Interviewer: What is the target?

Designer: It is bacterial MoaD, a small sulfur carrier in molybdenum cofactor biosynthesis.

Interviewer: The binder is a 92-residue minibinder, and these are the sequences.

Target: MSVIVRIPTALRKITADQDRVPADGASLSQCIASLETSYPGLKERLCDEAGEIRRFVNVYVNGEDVRFLQGLATPLNDGDEVSIVPAVAGGRTAWP

Starting binder: GFEEEYRRYRGVFEILREVLREVKRTGDIELLLFVLEPFSLREMRRIARVERRAGIGDEFLDIFFRFLEENPELFRDRERFAREFLRYFRAQ

Where do they meet?

Designer: Mainly where the binder's first two helices lie against a nonpolar target patch that includes P8, A10, L11, F56 and P86, bordered by charged target residues such as K13, R45 and R55. Every structure and outcome here is a model's prediction, plausible but not confirmed by measurement.

Interviewer: Each step is compared with the reference, the best design so far. Summarise the predicted effect of F to Y at position 34 with E to Q at position 37.

Designer: Reduced binding, so the starting design remains the reference. Binder F34 sits among target P8, A10, L11, V57, V85 and P86, while binder E37 hydrogen-bonds to target T9 and the backbone of T9 and A10. The variant cannot be placed reliably. A buried hydroxyl or the loss of a charged hydrogen-bond acceptor could each be responsible.

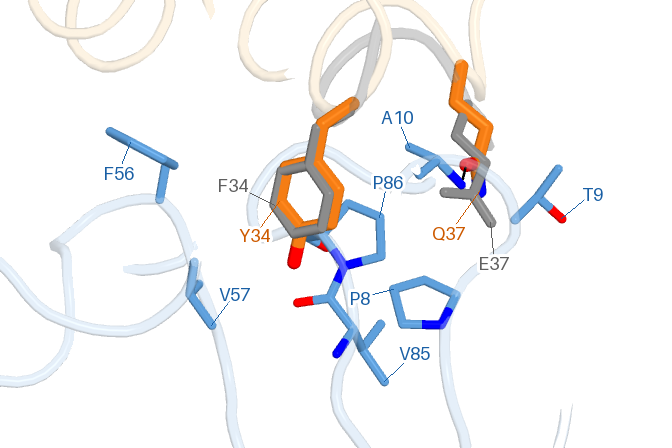
F to Y at position 34 and E to Q at position 37 near target P8, T9, F56 and P86, with old side chains gray, new ones orange and target residues blue. In every panel, a dashed line is a polar contact in that particular model; the text follows the consensus of the predictions, so the two can differ.

Interviewer: Is the variant with E to L at position 30 and L to A at position 33 worse at binding?

Designer: No, it is predicted to be far better and becomes the reference. In the second helix, binder E30 gives up a salt bridge with target K13, and the leucine rests against target I14. Position 33 only grazes target A10 either way. The new nonpolar contact is a plausible cause, though the two substitutions are not separated.

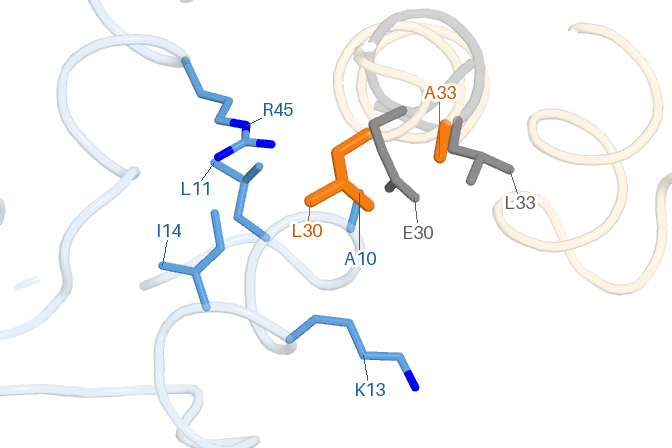
E to L at position 30 and L to A at position 33, with target A10, K13, I14 and R45.

Interviewer: R to E at position 42: keep or toss?

Designer: Either, as predicted binding is about the same, so the reference stands. Neither side chain in the binder's third helix makes lasting contact with the target, which probably explains why reversing the charge matters so little.

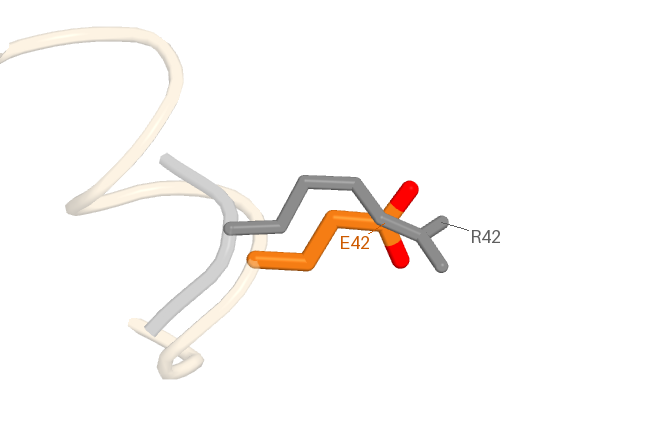
R to E at position 42, with no target residue close enough to draw.

Interviewer: Does I to E at position 15 with E to Q at position 22 loosen the binder's hold?

Designer: Yes, the predicted hold is far weaker, and both are dropped. In the first helix, binder I15 lies against target R55, F56 and V88, and binder E22 forms a salt bridge with target R54. The model finds no dependable arrangement for the variant. A charge in that largely nonpolar contact would be costly, but the neutralised glutamate may contribute.

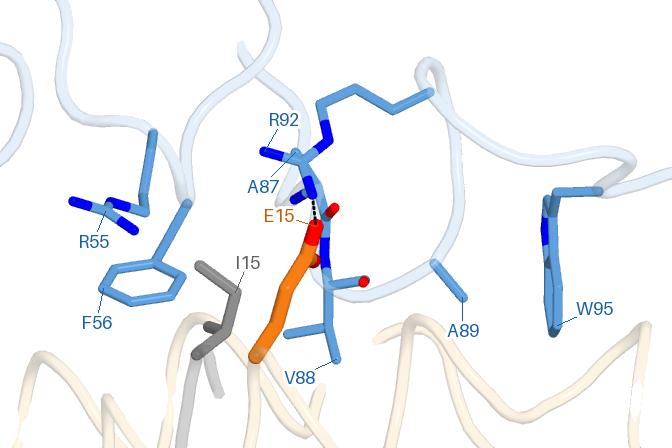
I to E at position 15, with target R55, F56, V88 and W95.

Interviewer: Is G to R at position 11 likely to make the binder stickier?

Designer: No, likely unchanged, so we retain glycine. It has no persistent target contact, whereas the arginine reaches from the first helix to target W95. That residue is in the target's tail, where a contact may be too flexible to add much.

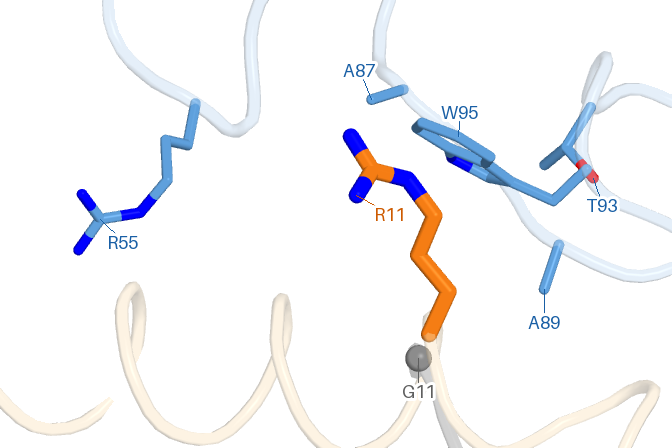
G to R at position 11, with target R55, A89 and W95.

Interviewer: True or false: F to L at position 34 strengthens binding.

Designer: True, predicted binding improves, and this becomes the reference. Both side chains touch target P8, F56 and P86, but leucine trades the ring's contacts with target V57, I84 and V85 for A10, L11 and R45. Binder L30 also gains target R45, and binder L31 gains target R54, although some contacts elsewhere go. The smaller nonpolar side chain may let the second helix settle more snugly.

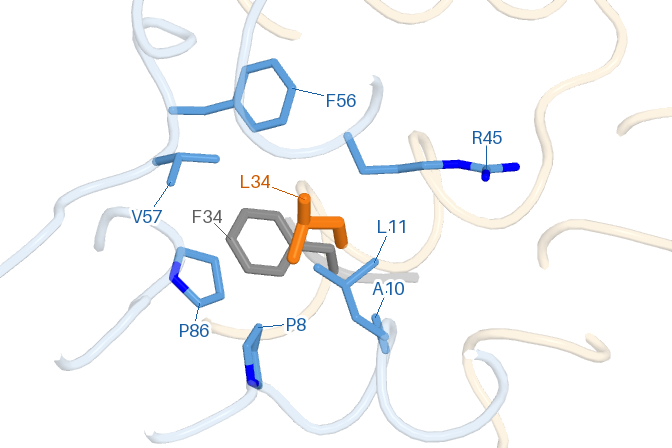
F to L at position 34, with target P8, A10, L11, R45, F56 and P86.

Interviewer: Summarise the predicted effect of L to F at position 30.

Designer: Essentially unaltered binding, so leucine stays. The ring preserves the contacts with target I14 and R45 and adds K13. This position seems to have room for either hydrophobic side chain, with no reward for extra bulk.

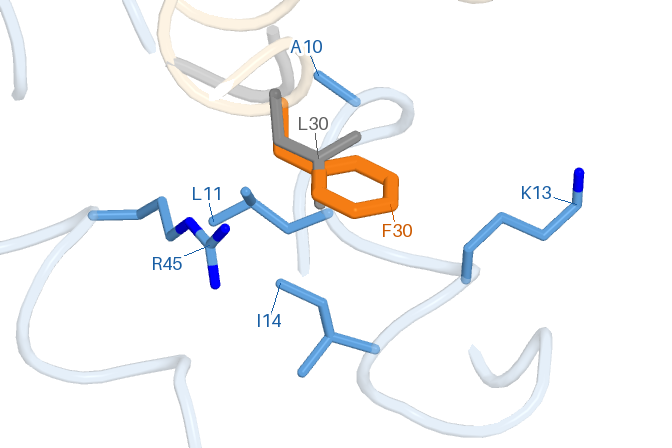
L to F at position 30, with target K13, I14 and R45.

Interviewer: Is the variant with E to D at position 22 worse at binding than the reference?

Designer: No, the predictions are comparable, and the reference stands. The shorter aspartate hardly reaches target R54, so the salt bridge disappears. Exposed ion pairs compete with water, and this one apparently contributes little.

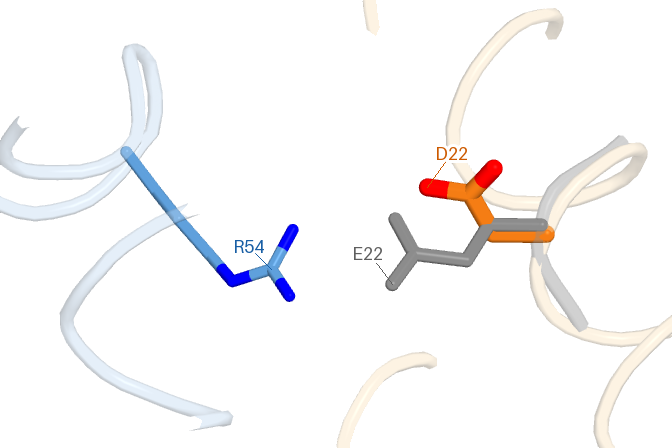
E to D at position 22, with target R54.

Interviewer: E to D at position 18: keep or toss?

Designer: Either, since predicted binding hardly moves, and we stay with glutamate. Binder E18 pairs with target R55, while aspartate makes no lasting contact. Binder E14, a helical turn away, takes over the salt bridge and may compensate.

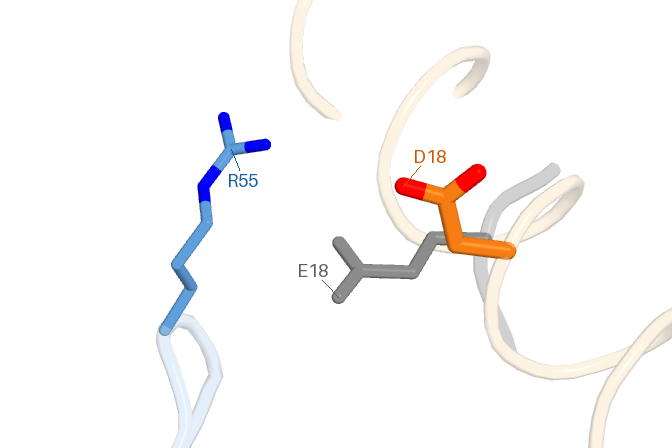
E to D at position 18, with target R55.

Interviewer: Does G to R at position 11 with F to L at position 39 reduce the hold?

Designer: No, the modelled hold is about the same, and neither is adopted. Binder G11 now just brushes target W95 and P96. Arginine touches target A89 but brings its positive charge near target R55, effects that might cancel. Binder position 39, in a loop, has no regular target contact with either side chain.

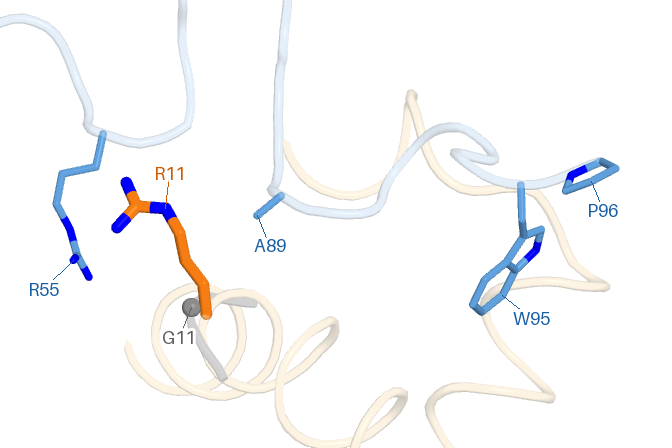
G to R at position 11, with target R55, A89, W95 and P96.

Interviewer: Is R to A at position 10 with G to R at position 11 likely to make it stickier?

Designer: No, likely unchanged, so the reference stands. Binder position 10 stays clear of the target before and after. The new arginine again approaches target R55, while binder E14 forms a salt bridge with R55 that may offset the repulsion.

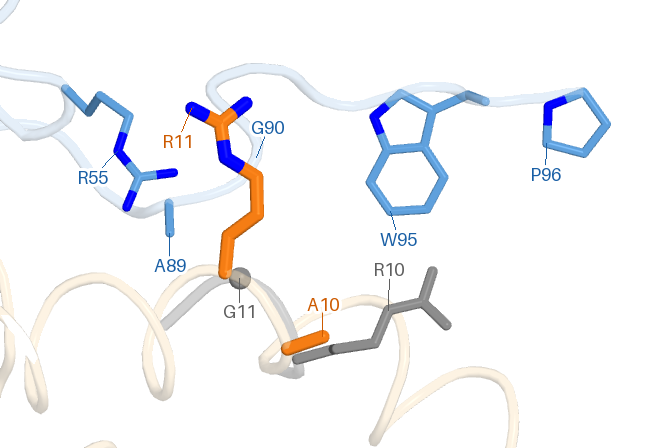
R to A at position 10 and G to R at position 11, with target R55, A89 and W95.

Interviewer: True or false: E to A at position 37 strengthens binding.

Designer: False, predicted binding gets weaker, so glutamate stays. From the second helix, binder E37 touches target P8, T9 and P86 and hydrogen-bonds to the backbone of T9 and A10. Alanine retains only the P86 contact. Backbone amides at the start of a helix make good partners for a carboxylate, so losing those bonds probably explains the decline.

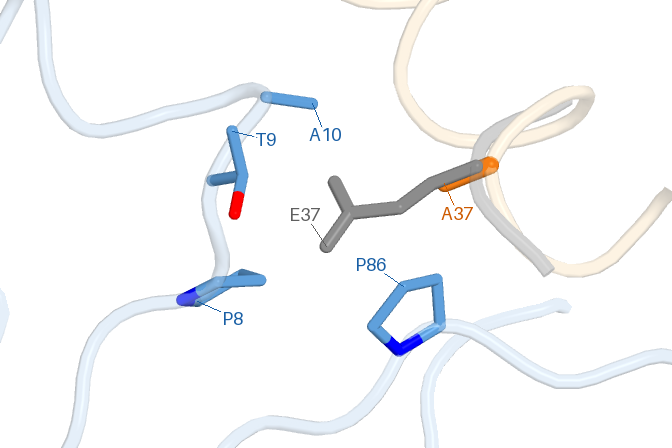
E to A at position 37, with target P8, T9, A10 and P86.

Interviewer: Summarise the predicted effect of D to E at position 28 with E to D at position 43.

Designer: Greatly reduced binding, and both are discarded. In the loop before the binder's second helix, either acid at position 28 pairs with target R45 and sits near the like-charged target E44. Position 43 makes no stable target contact. However, binder L30 and L34 both lose target R45, and L34 also loses L11. The longer glutamate may disturb that packing, though an indirect effect from position 43 is possible.

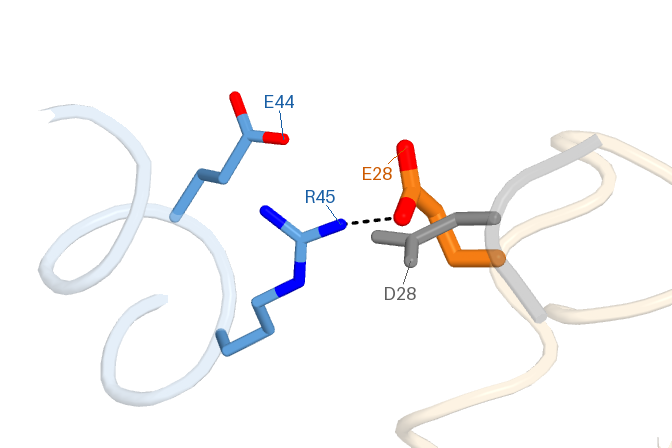
D to E at position 28, with target E44 and R45.

Interviewer: Is the variant with E to R at position 14 worse at binding?

Designer: No, it is computed to be comparable, and the reference is unchanged. Binder E14 only skims target R55, and arginine puts a like charge beside it. There is no evident penalty, perhaps because both side chains can turn toward water.

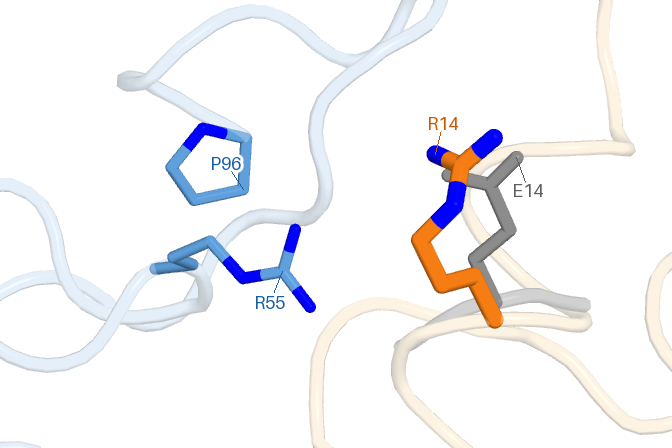
E to R at position 14, with target R55 and P96.

Interviewer: R to G at position 25 with L to H at position 34: keep or toss?

Designer: Toss, because predicted binding is far worse. Binder R25 forms a salt bridge with target E49, and binder L34 fills the central nonpolar patch. The variant has no trustworthy placement to inspect. Histidine's polar ring may suit that patch poorly, while glycine removes the salt bridge and could destabilise the first helix.

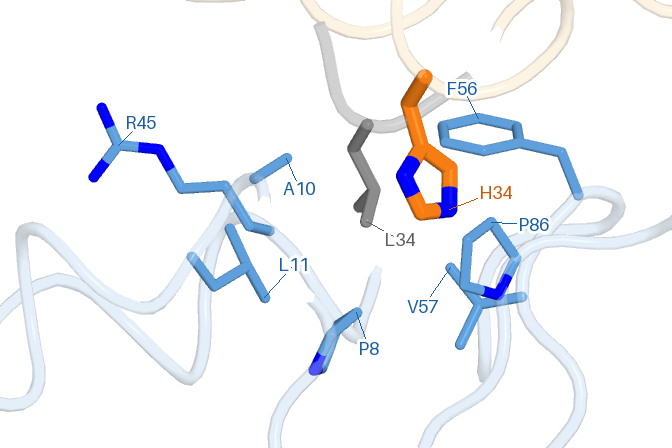
L to H at position 34, with the variant laid onto the earlier design's pose beside target P8, L11, F56 and P86.

Interviewer: Does I to Y at position 15 with L to Q at position 30 reduce the hold?

Designer: Yes, the predicted hold is weaker, and neither is kept. Binder I15 touches target R55, F56 and W95, whereas tyrosine retains only F56. Glutamine at position 30 stays against target R45 but loses I14. Both substitutions give up packing, so either could account for the result.

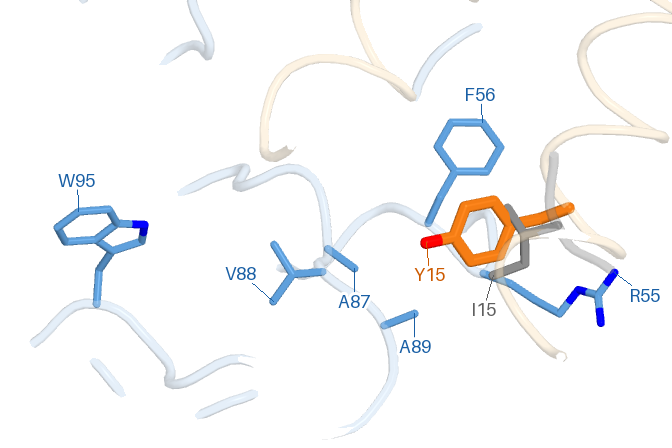
I to Y at position 15, with target R55, F56 and W95.

Interviewer: Is R to E at position 76 likely to make the binder stickier?

Designer: No, likely unchanged, and arginine stays. This position in the binder's fifth helix does not engage the target with either charge, so little effect is expected.

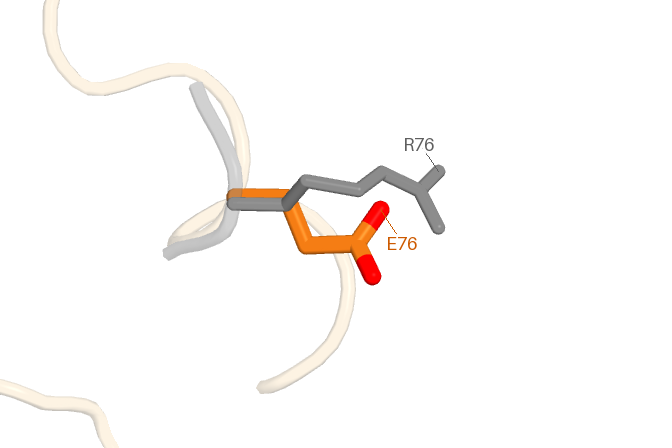
R to E at position 76, with no target residue near enough to show.

Interviewer: True or false: L to N at position 34 with P to L at position 38 strengthens binding.

Designer: False, predicted binding is much weaker, and both are rejected. Asparagine abandons the nonpolar patch and hydrogen-bonds to target R45. Leucine in the binder's loop keeps proline's contacts with target P86 and V88 and adds A10. The whole binder shifts, and its E22 and R25 lose their salt bridges. The new hydrogen bonds probably cannot repay the lost burial, although removing the rigid proline may also matter.

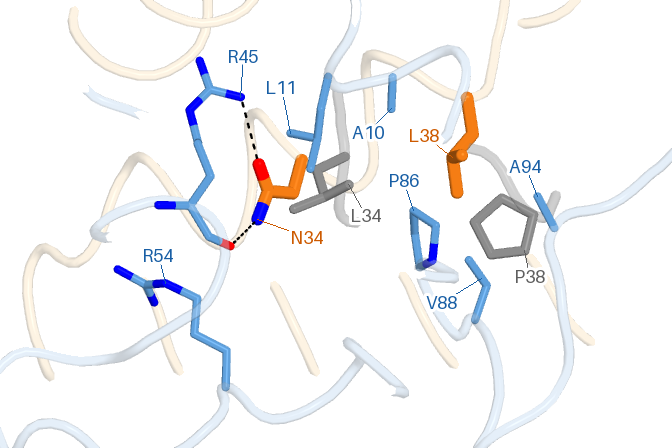
L to N at position 34 and P to L at position 38, with target A10, R45, P86 and V88.

Interviewer: Summarise the predicted effect of R to L at position 8 with D to E at position 28.

Designer: Greatly reduced binding, so the reference stands. Binder R8 has no consistent target contact, and leucine merely brushes target G91 and R92. Glutamate at position 28 keeps the salt bridge to target R45, yet binder L30 and L34 lose the same packing as in the earlier step with this substitution. That repetition points toward position 28, though it is never changed alone.

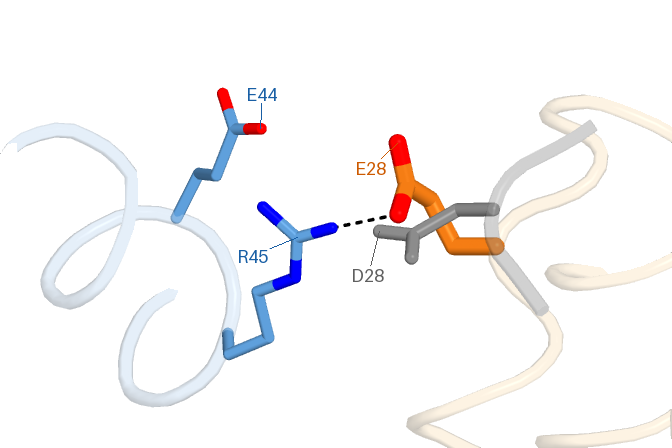
D to E at position 28, beside target E44 and R45.

Interviewer: Which design comes out best overall?

Designer: The one carrying E to L at position 30, L to A at position 33 and F to L at position 34. It is predicted to bind far better than the start, with a confidently modelled interface.

Its sequence is: GFEEEYRRYRGVFEILREVLREVKRTGDILLLALVLEPFSLREMRRIARVERRAGIGDEFLDIFFRFLEENPELFRDRERFAREFLRYFRAQ

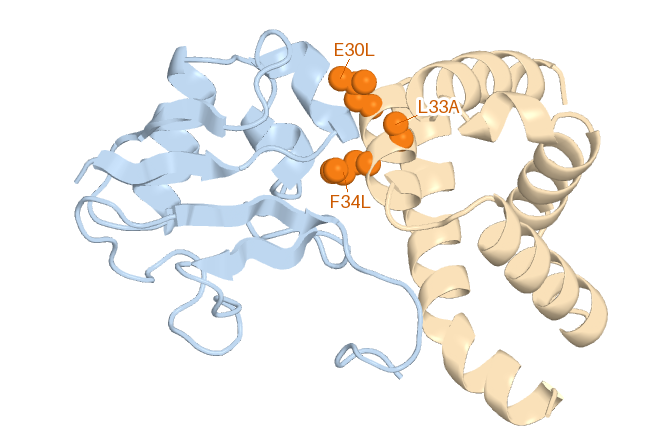
The whole final complex, with the target pale blue, the binder pale orange and side chains that differ from the start as orange spheres.

Interviewer: So what does this target want from a binder?

Designer: The predictions favor a close-fitting hydrophobic centre. At binder position 34, leucine suits the patch around target P8, L11, F56 and P86 better than phenylalanine does. Position 30 takes leucine or phenylalanine against target I14, and position 15 appears well served by isoleucine against target F56, which binder V19, L31 and V35 also cover.

Around that centre, they favor glutamate at binder position 37 to meet the backbone of target T9 and A10, and probably the short aspartate at position 28 beside target R45. Binder positions 18 and 22 each tolerate losing their salt bridge, while charge changes at 11, 14, 42 and 76 make little difference.

The things to avoid are shortening position 37 to alanine and, less certainly because the evidence comes from paired substitutions, lengthening position 28 or putting polar or charged side chains at positions 15, 30 and 34.